Side-chain replacements in a minibinder against archaeal Endonuclease V

The surface that this 94-residue minibinder covers on archaeal Endonuclease V includes a greasy N-terminal stretch, the face of a neighbouring helix, and loops and helices dotted with lysine and arginine. Every structure and every effect on binding described here is computed, not measured.

Target sequence: MLIIINTIMVRINIINPKRLTDQHLIAEYNEILMLIAYIKKYPLKEGEIPEEYCLGRGHMKFFKNKVGYLKGRHETISKEMRNRGFKTNKKVVTKGISKKAMNKWKPTIKDKEIIIKRITEKIMKKPEWYKYYGKKRDLKNFLKELTNND

Starting binder sequence: GLEELDRAEGEEQVDVGDPAAFRRWIQRNGRLTLALMQEYAAQGFLSADSARGFQKILQEVDNDPNVDLRDAAEDLFIEYSLVKQAVAQAERAQ

Backbone model:
Amino acid sequence: MLIIINTIMVRINIINPKRLTDQHLIAEYNEILMLIAYIKKYPLKEGEIPEEYCLGRGHMKFFKNKVGYLKGRHETISKEMRNRGFKTNKKVVTKGISKKAMNKWKPTIKDKEIIIKRITEKIMKKPEWYKYYGKKRDLKNFLKELTNND
Amino acid sequence: GLEELDRAEGEEQVDVGDPAAFRRWIQRNGRLTLALMQEYAAQGFLSADSARGFQKILQEVDNDPNVDLRDAAEDLFIEYSLVKQAVAQAERAQ
Repeated sequence: MLIIINTIMVRINIINPKRLTDQHLIAEYNEILMLIAYIKKYPLKEGEIPEEYCLGRGHMKFFKNKVGYLKGRHETISKEMRNRGFKTNKKVVTKGISKKAMNKWKPTIKDKEIIIKRITEKIMKKPEWYKYYGKKRDLKNFLKELTNND
Repeated sequence: GLEELDRAEGEEQVDVGDPAAFRRWIQRNGRLTLALMQEYAAQGFLSADSARGFQKILQEVDNDPNVDLRDAAEDLFIEYSLVKQAVAQAERAQ
């Protein structure tokens, strides 16, 4: 089955951007923009939205009616990127997106647990490659910060 | 270069259910990304450690038939995003 590659690789991490590694923060900045472009190209269809936040197949579809959330998320991500000294040259542009797709949304604790588990797995696999404000960080303290809710 | 990667990211379809096709896609786009990472690392806009780390990931993709291809593709998208960040930094340095 042929799949547009970004439909399985885009990930919205939903947790406080201050908790993200530099790499995950920068990646989400770009991946939100990819998701917005996808939504413009493949407009929201009736009945396609999964009921719950999930990783993998269905992840992008889950967000297709939550552009209000995505725009706010991108702005918060961009602020944290600038605090860390990264460039933020682009913003979410919602022109041409249906009002039905412009919903806000609030992650649950269960949703956050799903993504924290995945990010933890990635960090533990290659702990010395992840950075925070351009510097390597003690793994124990990093994982502790990552699991700190709110 | 970057134009080739941007086209692949936005337009290419790949059969992720066909491991050989998926691996080949990762290898092709990974090599393009790594070359750009090395170029911008030499100019000081990207960490040389990041380029070396991704090179090891691509070696695993090349040599380990049990490598998790979805995991490798996720890493490729991270590195692609780092290249885009480096390009933005280089443009502002003019």

The binder lays its fourth helix across this surface, while the loop after its first helix runs beside the target's N-terminus. Each mutant is made from, and compared with, the best design so far, called the template. Replacements carry forward only when a mutant becomes the new template.

1. Q: Is E12I/D75F a neutral change as far as binding goes? A: No, it is predicted to be detrimental. In the binder's loop, Ile12 rests on target Leu2 and Ile5, where glutamate made little contact. On helix 4, Phe75 meets target Lys126 and Trp129 but gives up the aspartate's salt bridge to Lys122. The added packing may not repay the lost charge pair.

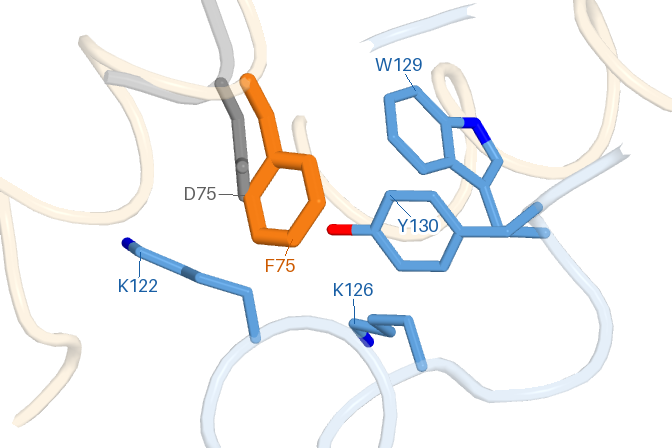
D75F is shown near target Lys122, Lys126 and Trp129, with the old side chain gray, the new one orange and target residues blue. Each close-up shows one of several predicted models, with close polar atoms joined by dashes; some don't hold up in repeat predictions, and the text doesn't count them.

2. Q: How does L82F/R92Y affect affinity for the target? A: Predicted affinity decreases sharply. On helix 4, Phe82 extends beyond target Ile26 to Asp22 and Gln23, and Tyr92 lies on target Lys87 as arginine did. Elsewhere, binder Ser47 loses its hydrogen bond to target Lys131. The rings may disturb the fit, but neither can be blamed alone.

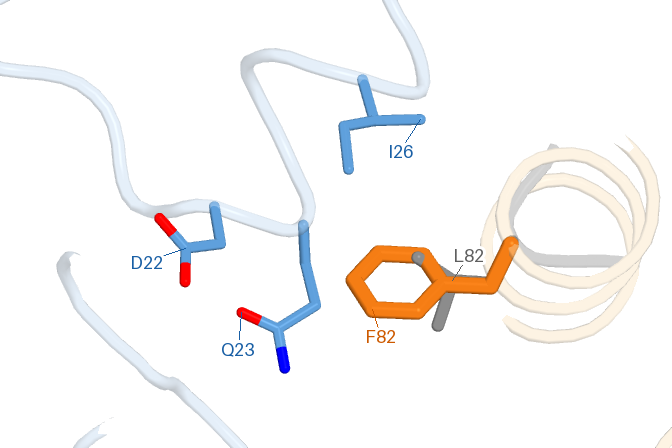
L82F is shown with target Asp22, Gln23 and Ile26.

3. Q: Does binding survive D15E/A88Q intact? A: No, it is expected to weaken. Asp15 in the binder's loop hydrogen-bonds to the backbone of target Met1, whereas the longer Glu15 finds no lasting partner. Gln88 on helix 4 adds a hydrogen bond to target Asn89, but the binder shifts and its Val14 loses a backbone hydrogen bond with target Ile3. A loosened loop is a plausible cause.

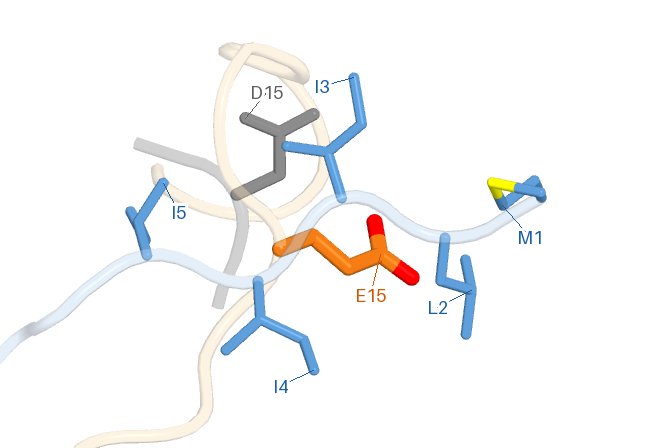
D15E is shown beside target Met1 through Ile5.

4. Q: What does E79A/L82V do to the strength of the complex? A: It strengthens the modelled complex, and this mutant becomes the template. Both positions are on helix 4. Residue 79 has no stable target contact before or after, and Val82 only grazes target Ile26, where leucine packed. Binder Gln85 gains a hydrogen bond to the backbone of target Lys87, but the contacts offer no clear explanation.

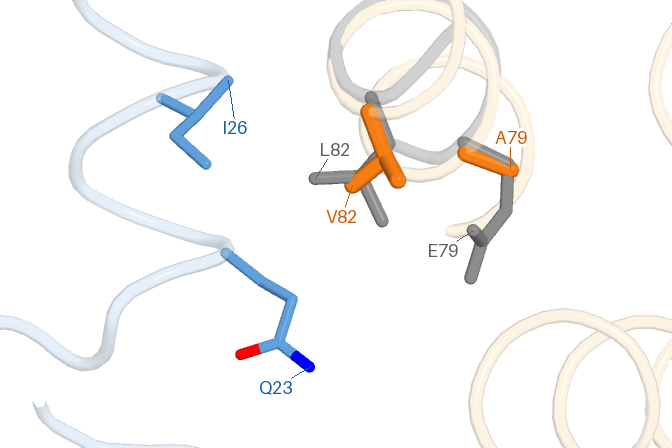
E79A/L82V is shown with target Gln23 and Ile26.

5. Q: Might Q85K make this a weaker binder? A: Yes, it is predicted to be weaker. Gln85 on helix 4 nestles among target Ile26, Phe86 and Lys87. Lysine keeps the backbone hydrogen bond but packs against Ile26 and Met81, while binder Ala88 and Gln89 let go of target Lys87. A positive charge may be unwelcome so near that lysine.

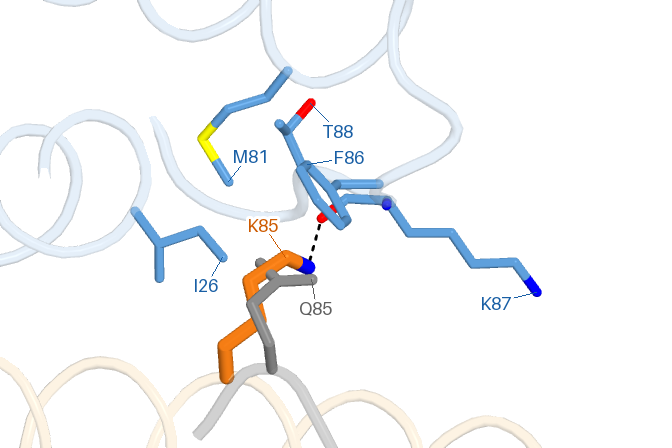
Q85K is shown among target Ile26, Met81, Phe86 and Lys87.

6. Q: Is V16M/S81I neutral for binding? A: No, it is computed to be highly detrimental. In the binder's loop, Met16 trades target Ile3 and Ile8 for Ile5. On helix 4, the small Ser81 fits against target Ile26 and Ala27 and hydrogen-bonds to Asn30. Isoleucine cannot make that bond, and its bulk may explain why the binder shifts, although Met16 could contribute.

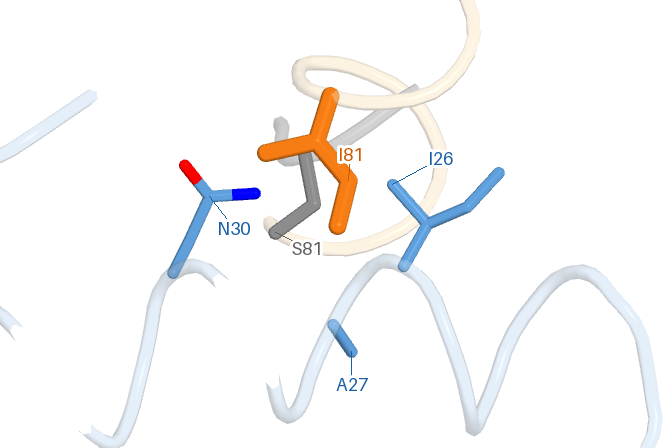
S81I is shown facing target Ile26, Ala27 and Asn30.

7. Q: What effect does E74F have on affinity? A: Predicted affinity falls steeply. Glu74 on helix 4 forms salt bridges with target Arg11, Arg118 and Lys122. Phenylalanine touches target His24 and Lys122 but offers no countercharge, which probably accounts for the loss.

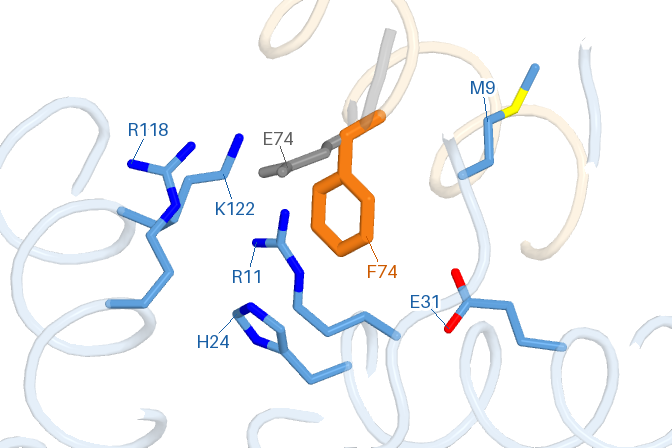
E74F is shown with target Arg11, His24, Arg118 and Lys122.

8. Q: Does binding come through W25M/E74W intact? A: No, it weakens greatly in the model. Met25 on helix 2 keeps contact with target Ile5 and adds Leu2. Binder Trp74 packs broadly and hydrogen-bonds to target Glu31 and the Met9 backbone, yet the glutamate's salt bridges are gone. Extensive contact seems a poor substitute for matching charge.

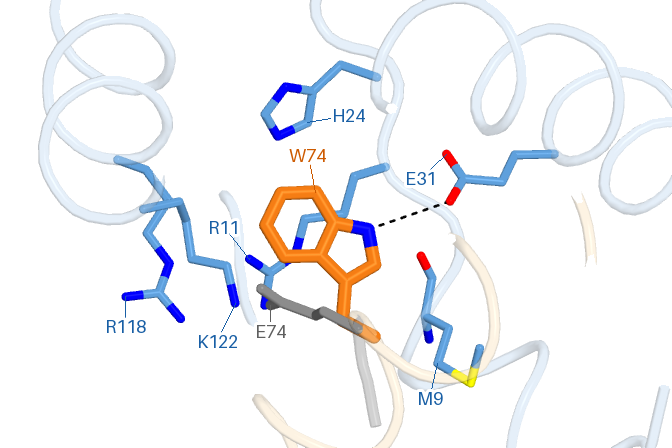
E74W is shown with target Met9, Arg11, His24, Glu31 and Lys122.

9. Q: What does E74Q do to the strength of the complex? A: It is predicted to weaken it greatly. Binder Gln74 hydrogen-bonds to the backbone of target Ile8 in place of the salt bridges. Glutamine has nearly the shape of glutamate, so this single replacement points to the charge itself as what matters.

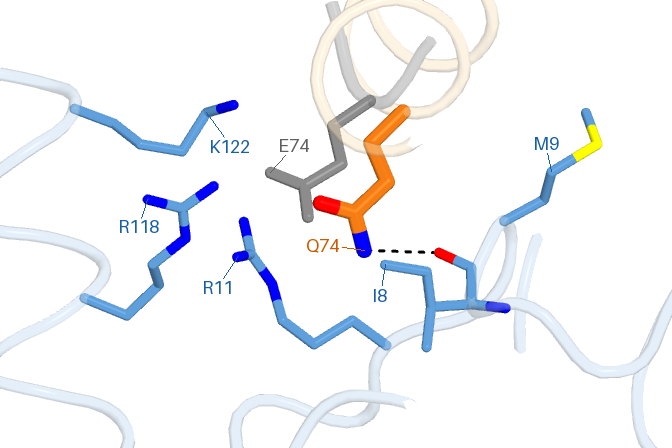
E74Q is shown with target Ile8, Arg11, Arg118 and Lys122.

10. Q: Can you tell whether E9F makes this a weaker binder? A: It is predicted to be stronger, in fact, and becomes the template. Glu9 on helix 1 lies against target Met34, while Phe9 settles on target Met9. An aromatic ring plausibly suits this methionine-lined patch better than a carboxylate does. Binder Ser50 also gains a backbone hydrogen bond to target Trp129.

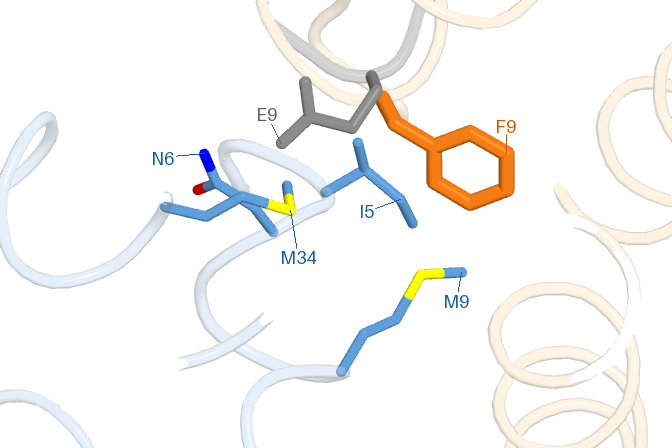
E9F is shown near target Ile5, Asn6, Met9 and Met34.

11. Q: Is D71E/I78S a neutral change? A: No, the predicted harm to binding is large. Asp71 on helix 4 pairs with target Arg118, Lys122 and Lys125, but glutamate keeps only Lys125. Further along, serine gives up the packing of Ile78 against target Gln23 and Trp129. Side-chain reach and hydrophobic bulk may both matter, though this mutant cannot separate them.

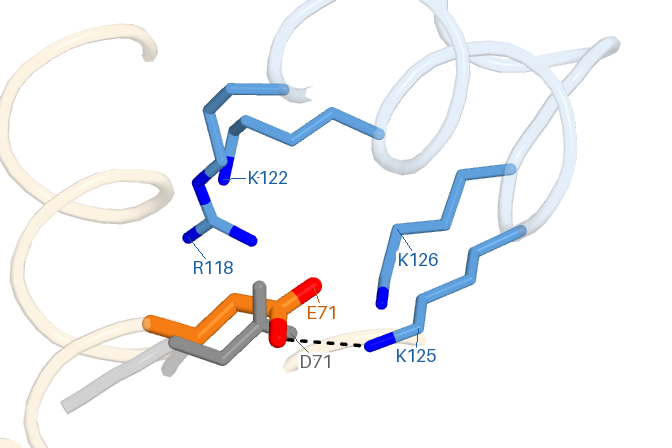
D71E is shown with target Arg118, Lys122, Lys125 and Lys126.

12. Q: How would you evaluate the effect of R70E/E74Q on affinity? A: Computed affinity decreases. On helix 4, Arg70 merely brushes target Ile8, whereas Glu70 forms a salt bridge with target Arg57. Binder Gln74 again lacks the salt bridges, though it now hydrogen-bonds to target Arg118. These contacts may soften the loss seen with E74Q alone, but the templates differ.

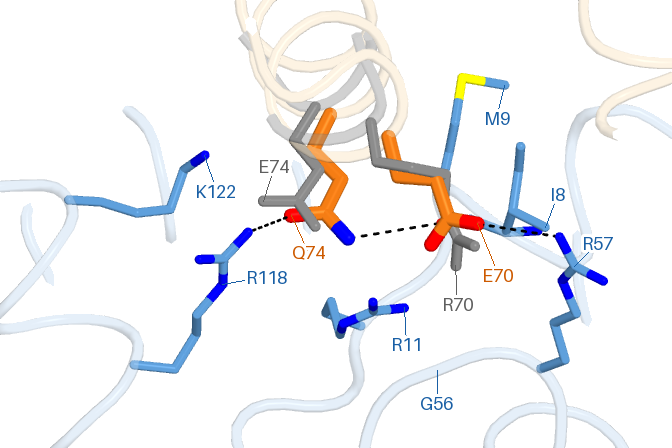
R70E/E74Q is shown with target Ile8, Arg11, Arg57, Arg118 and Lys122.

13. Q: Does binding survive Q13A/G53Q intact? A: Yes, it is predicted to be about the same, and the template stays. Ala13 in the binder's loop loses most of glutamine's contact with target Ile3 and Ile4. Gln53 on helix 3 packs against target Glu128 and Trp129, where glycine hardly reached. The effects may cancel, or both may be small.

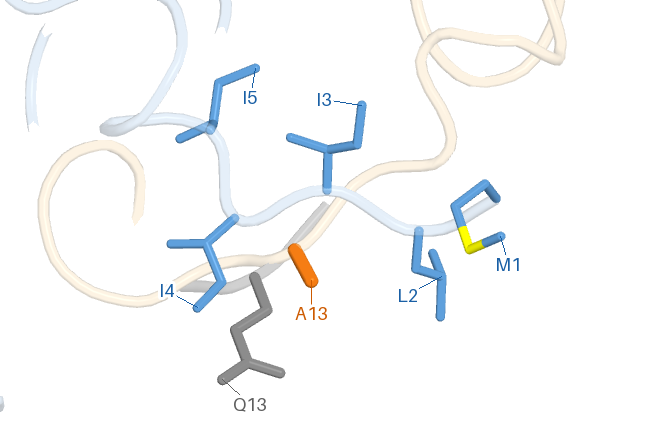
Q13A is shown beside target Leu2, Ile3 and Ile4.

14. Q: What does F9W/S50E do to the strength of the complex? A: Nothing notable is predicted, so neither replacement is kept. Binder Trp9 still covers target Met9, adding Ile5 and a backbone hydrogen bond to Asn6, and Glu50 on helix 3 reaches target Lys131. Binder Val14 and Phe77, however, lose contact with target Ile5 and Met9 respectively, so the larger ring may simply redistribute the packing.

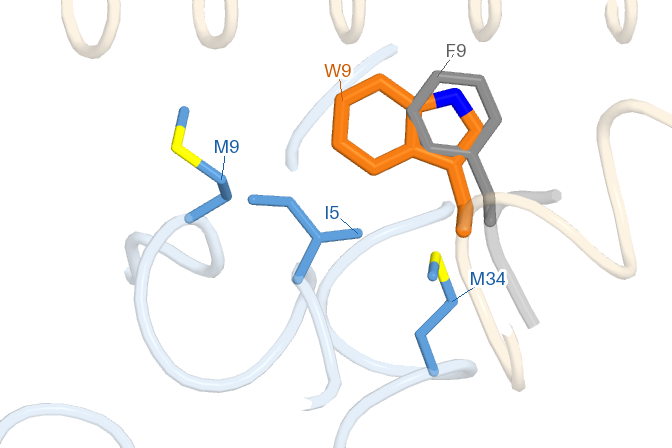
F9W is shown near target Ile5, Met9 and Met34.

15. Q: Would you expect E74L/R92K to make a weaker binder? A: Yes, a far weaker one is predicted. Binder Leu74 leans on target Met9 and forfeits the salt bridges. Lys92 stays against target Lys87, setting like charges close together. The earlier mutants suggest that losing Glu74 is the main cost.

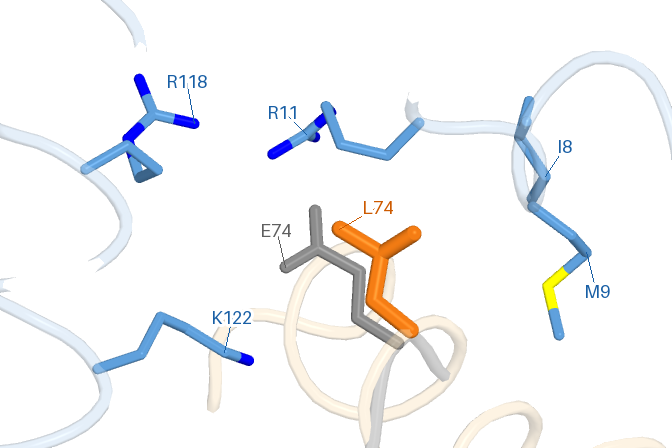
E74L is shown with target Met9, Arg11, Arg118 and Lys122.

16. Q: Is V82L/R92A neutral as far as binding goes? A: No, it is predicted to be beneficial, and this mutant becomes the template. The binder's restored Leu82, like valine, only skims target Gln23 and Ile26, now brushing Trp129 too. Ala92 keeps arginine's contact with target Lys87 without the positive charge. Reduced repulsion is a reasonable guess, but neither replacement is tested alone.

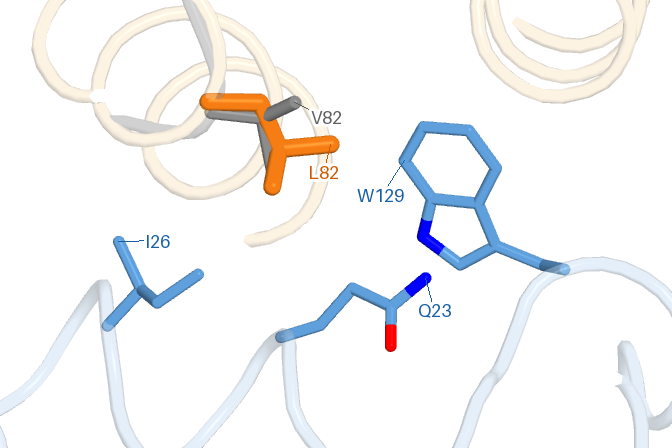
V82L is shown with target Gln23, Ile26 and Trp129.

17. Q: How does affinity respond to E60Y/I78G? A: Modelled affinity decreases. Glu60 on helix 3 grazes target Lys126, and tyrosine holds no lasting contact. Binder Gly78 abandons isoleucine's packing against target Gln23 and Trp129. Glycine probably leaves a gap and may also loosen helix 4, which loses contacts with target Ala27 and Lys87.

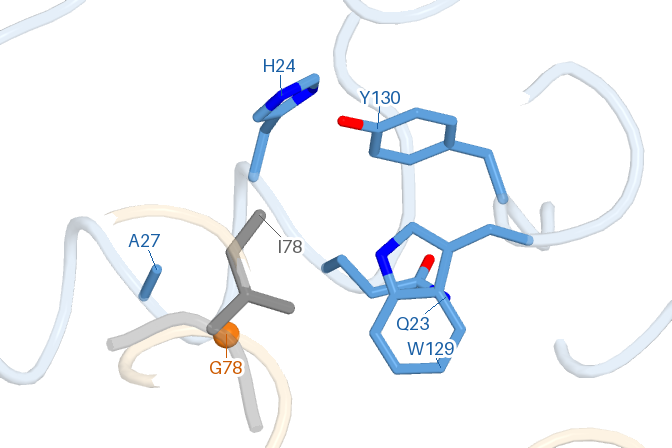
I78G is shown with target Gln23, Ala27 and Trp129.

18. Q: Might you tell me whether E12H/R70V makes a weaker binder? A: Not weaker, just about equivalent by prediction, so the template stands. His12 in the binder's loop gains a backbone hydrogen bond with target Ile5, where glutamate only brushed Ile3. Val70 remains as marginal to target Ile8 as arginine was. The contacts do not explain why the added bond brings no gain.

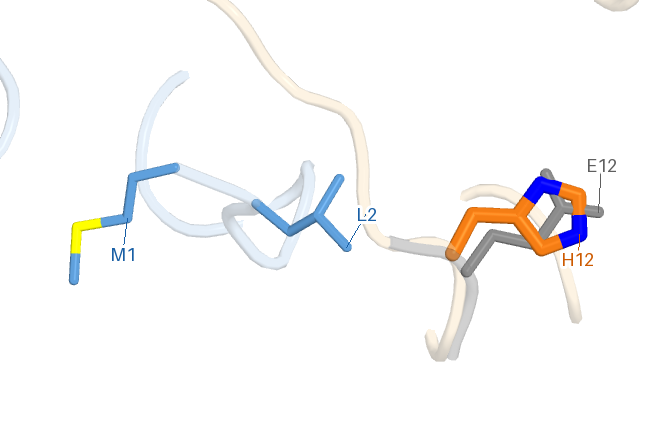
E12H is shown near target Met1 and Leu2.

The best design overall is mutant 16, which is predicted to bind far better than the start. It carries E9F/E79A/R92A, with position 82 back at leucine.

Final binder sequence: GLEELDRAFGEEQVDVGDPAAFRRWIQRNGRLTLALMQEYAAQGFLSADSARGFQKILQEVDNDPNVDLRDAAEDLFIAYSLVKQAVAQAEAAQ

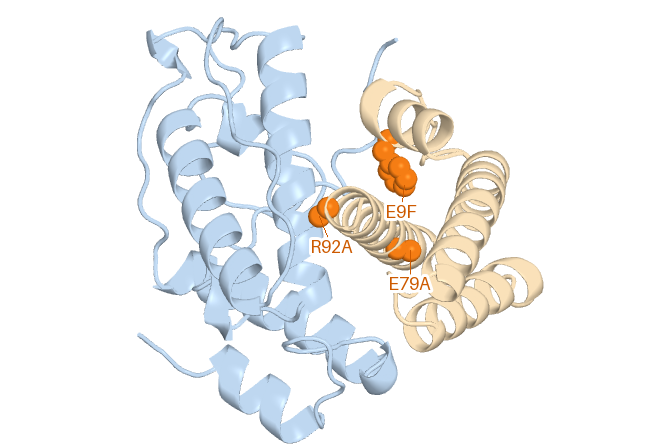
The final complex is shown with the target pale blue, the binder pale orange and the side chains of E9F/E79A/R92A as orange spheres.

What, then, does this target want from a binder? Above all, the predictions favor acidic side chains facing its Arg11, Arg118, Lys122 and Lys125. Binder Glu74 is the clearest case, since every mutant that replaces it fares worse, even with glutamine. Asp71 and Asp75 also appear worth keeping, though that evidence comes from paired replacements.

Further along helix 4, the predictions favor an uncharged glutamine over lysine at 85 and, again from paired replacements, a hydrophobic Ile78 and a small, hydrogen-bonding Ser81. On helix 1 they favor an aromatic residue at position 9 against target Met9, with phenylalanine sufficient. Alanines at binder positions 79 and 92 accompany predicted gains, but their separate contributions are unknown. The things to avoid appear to be trading salt bridges for bulk, stripping the side chain from position 78, and adding positive charge beside target Lys87.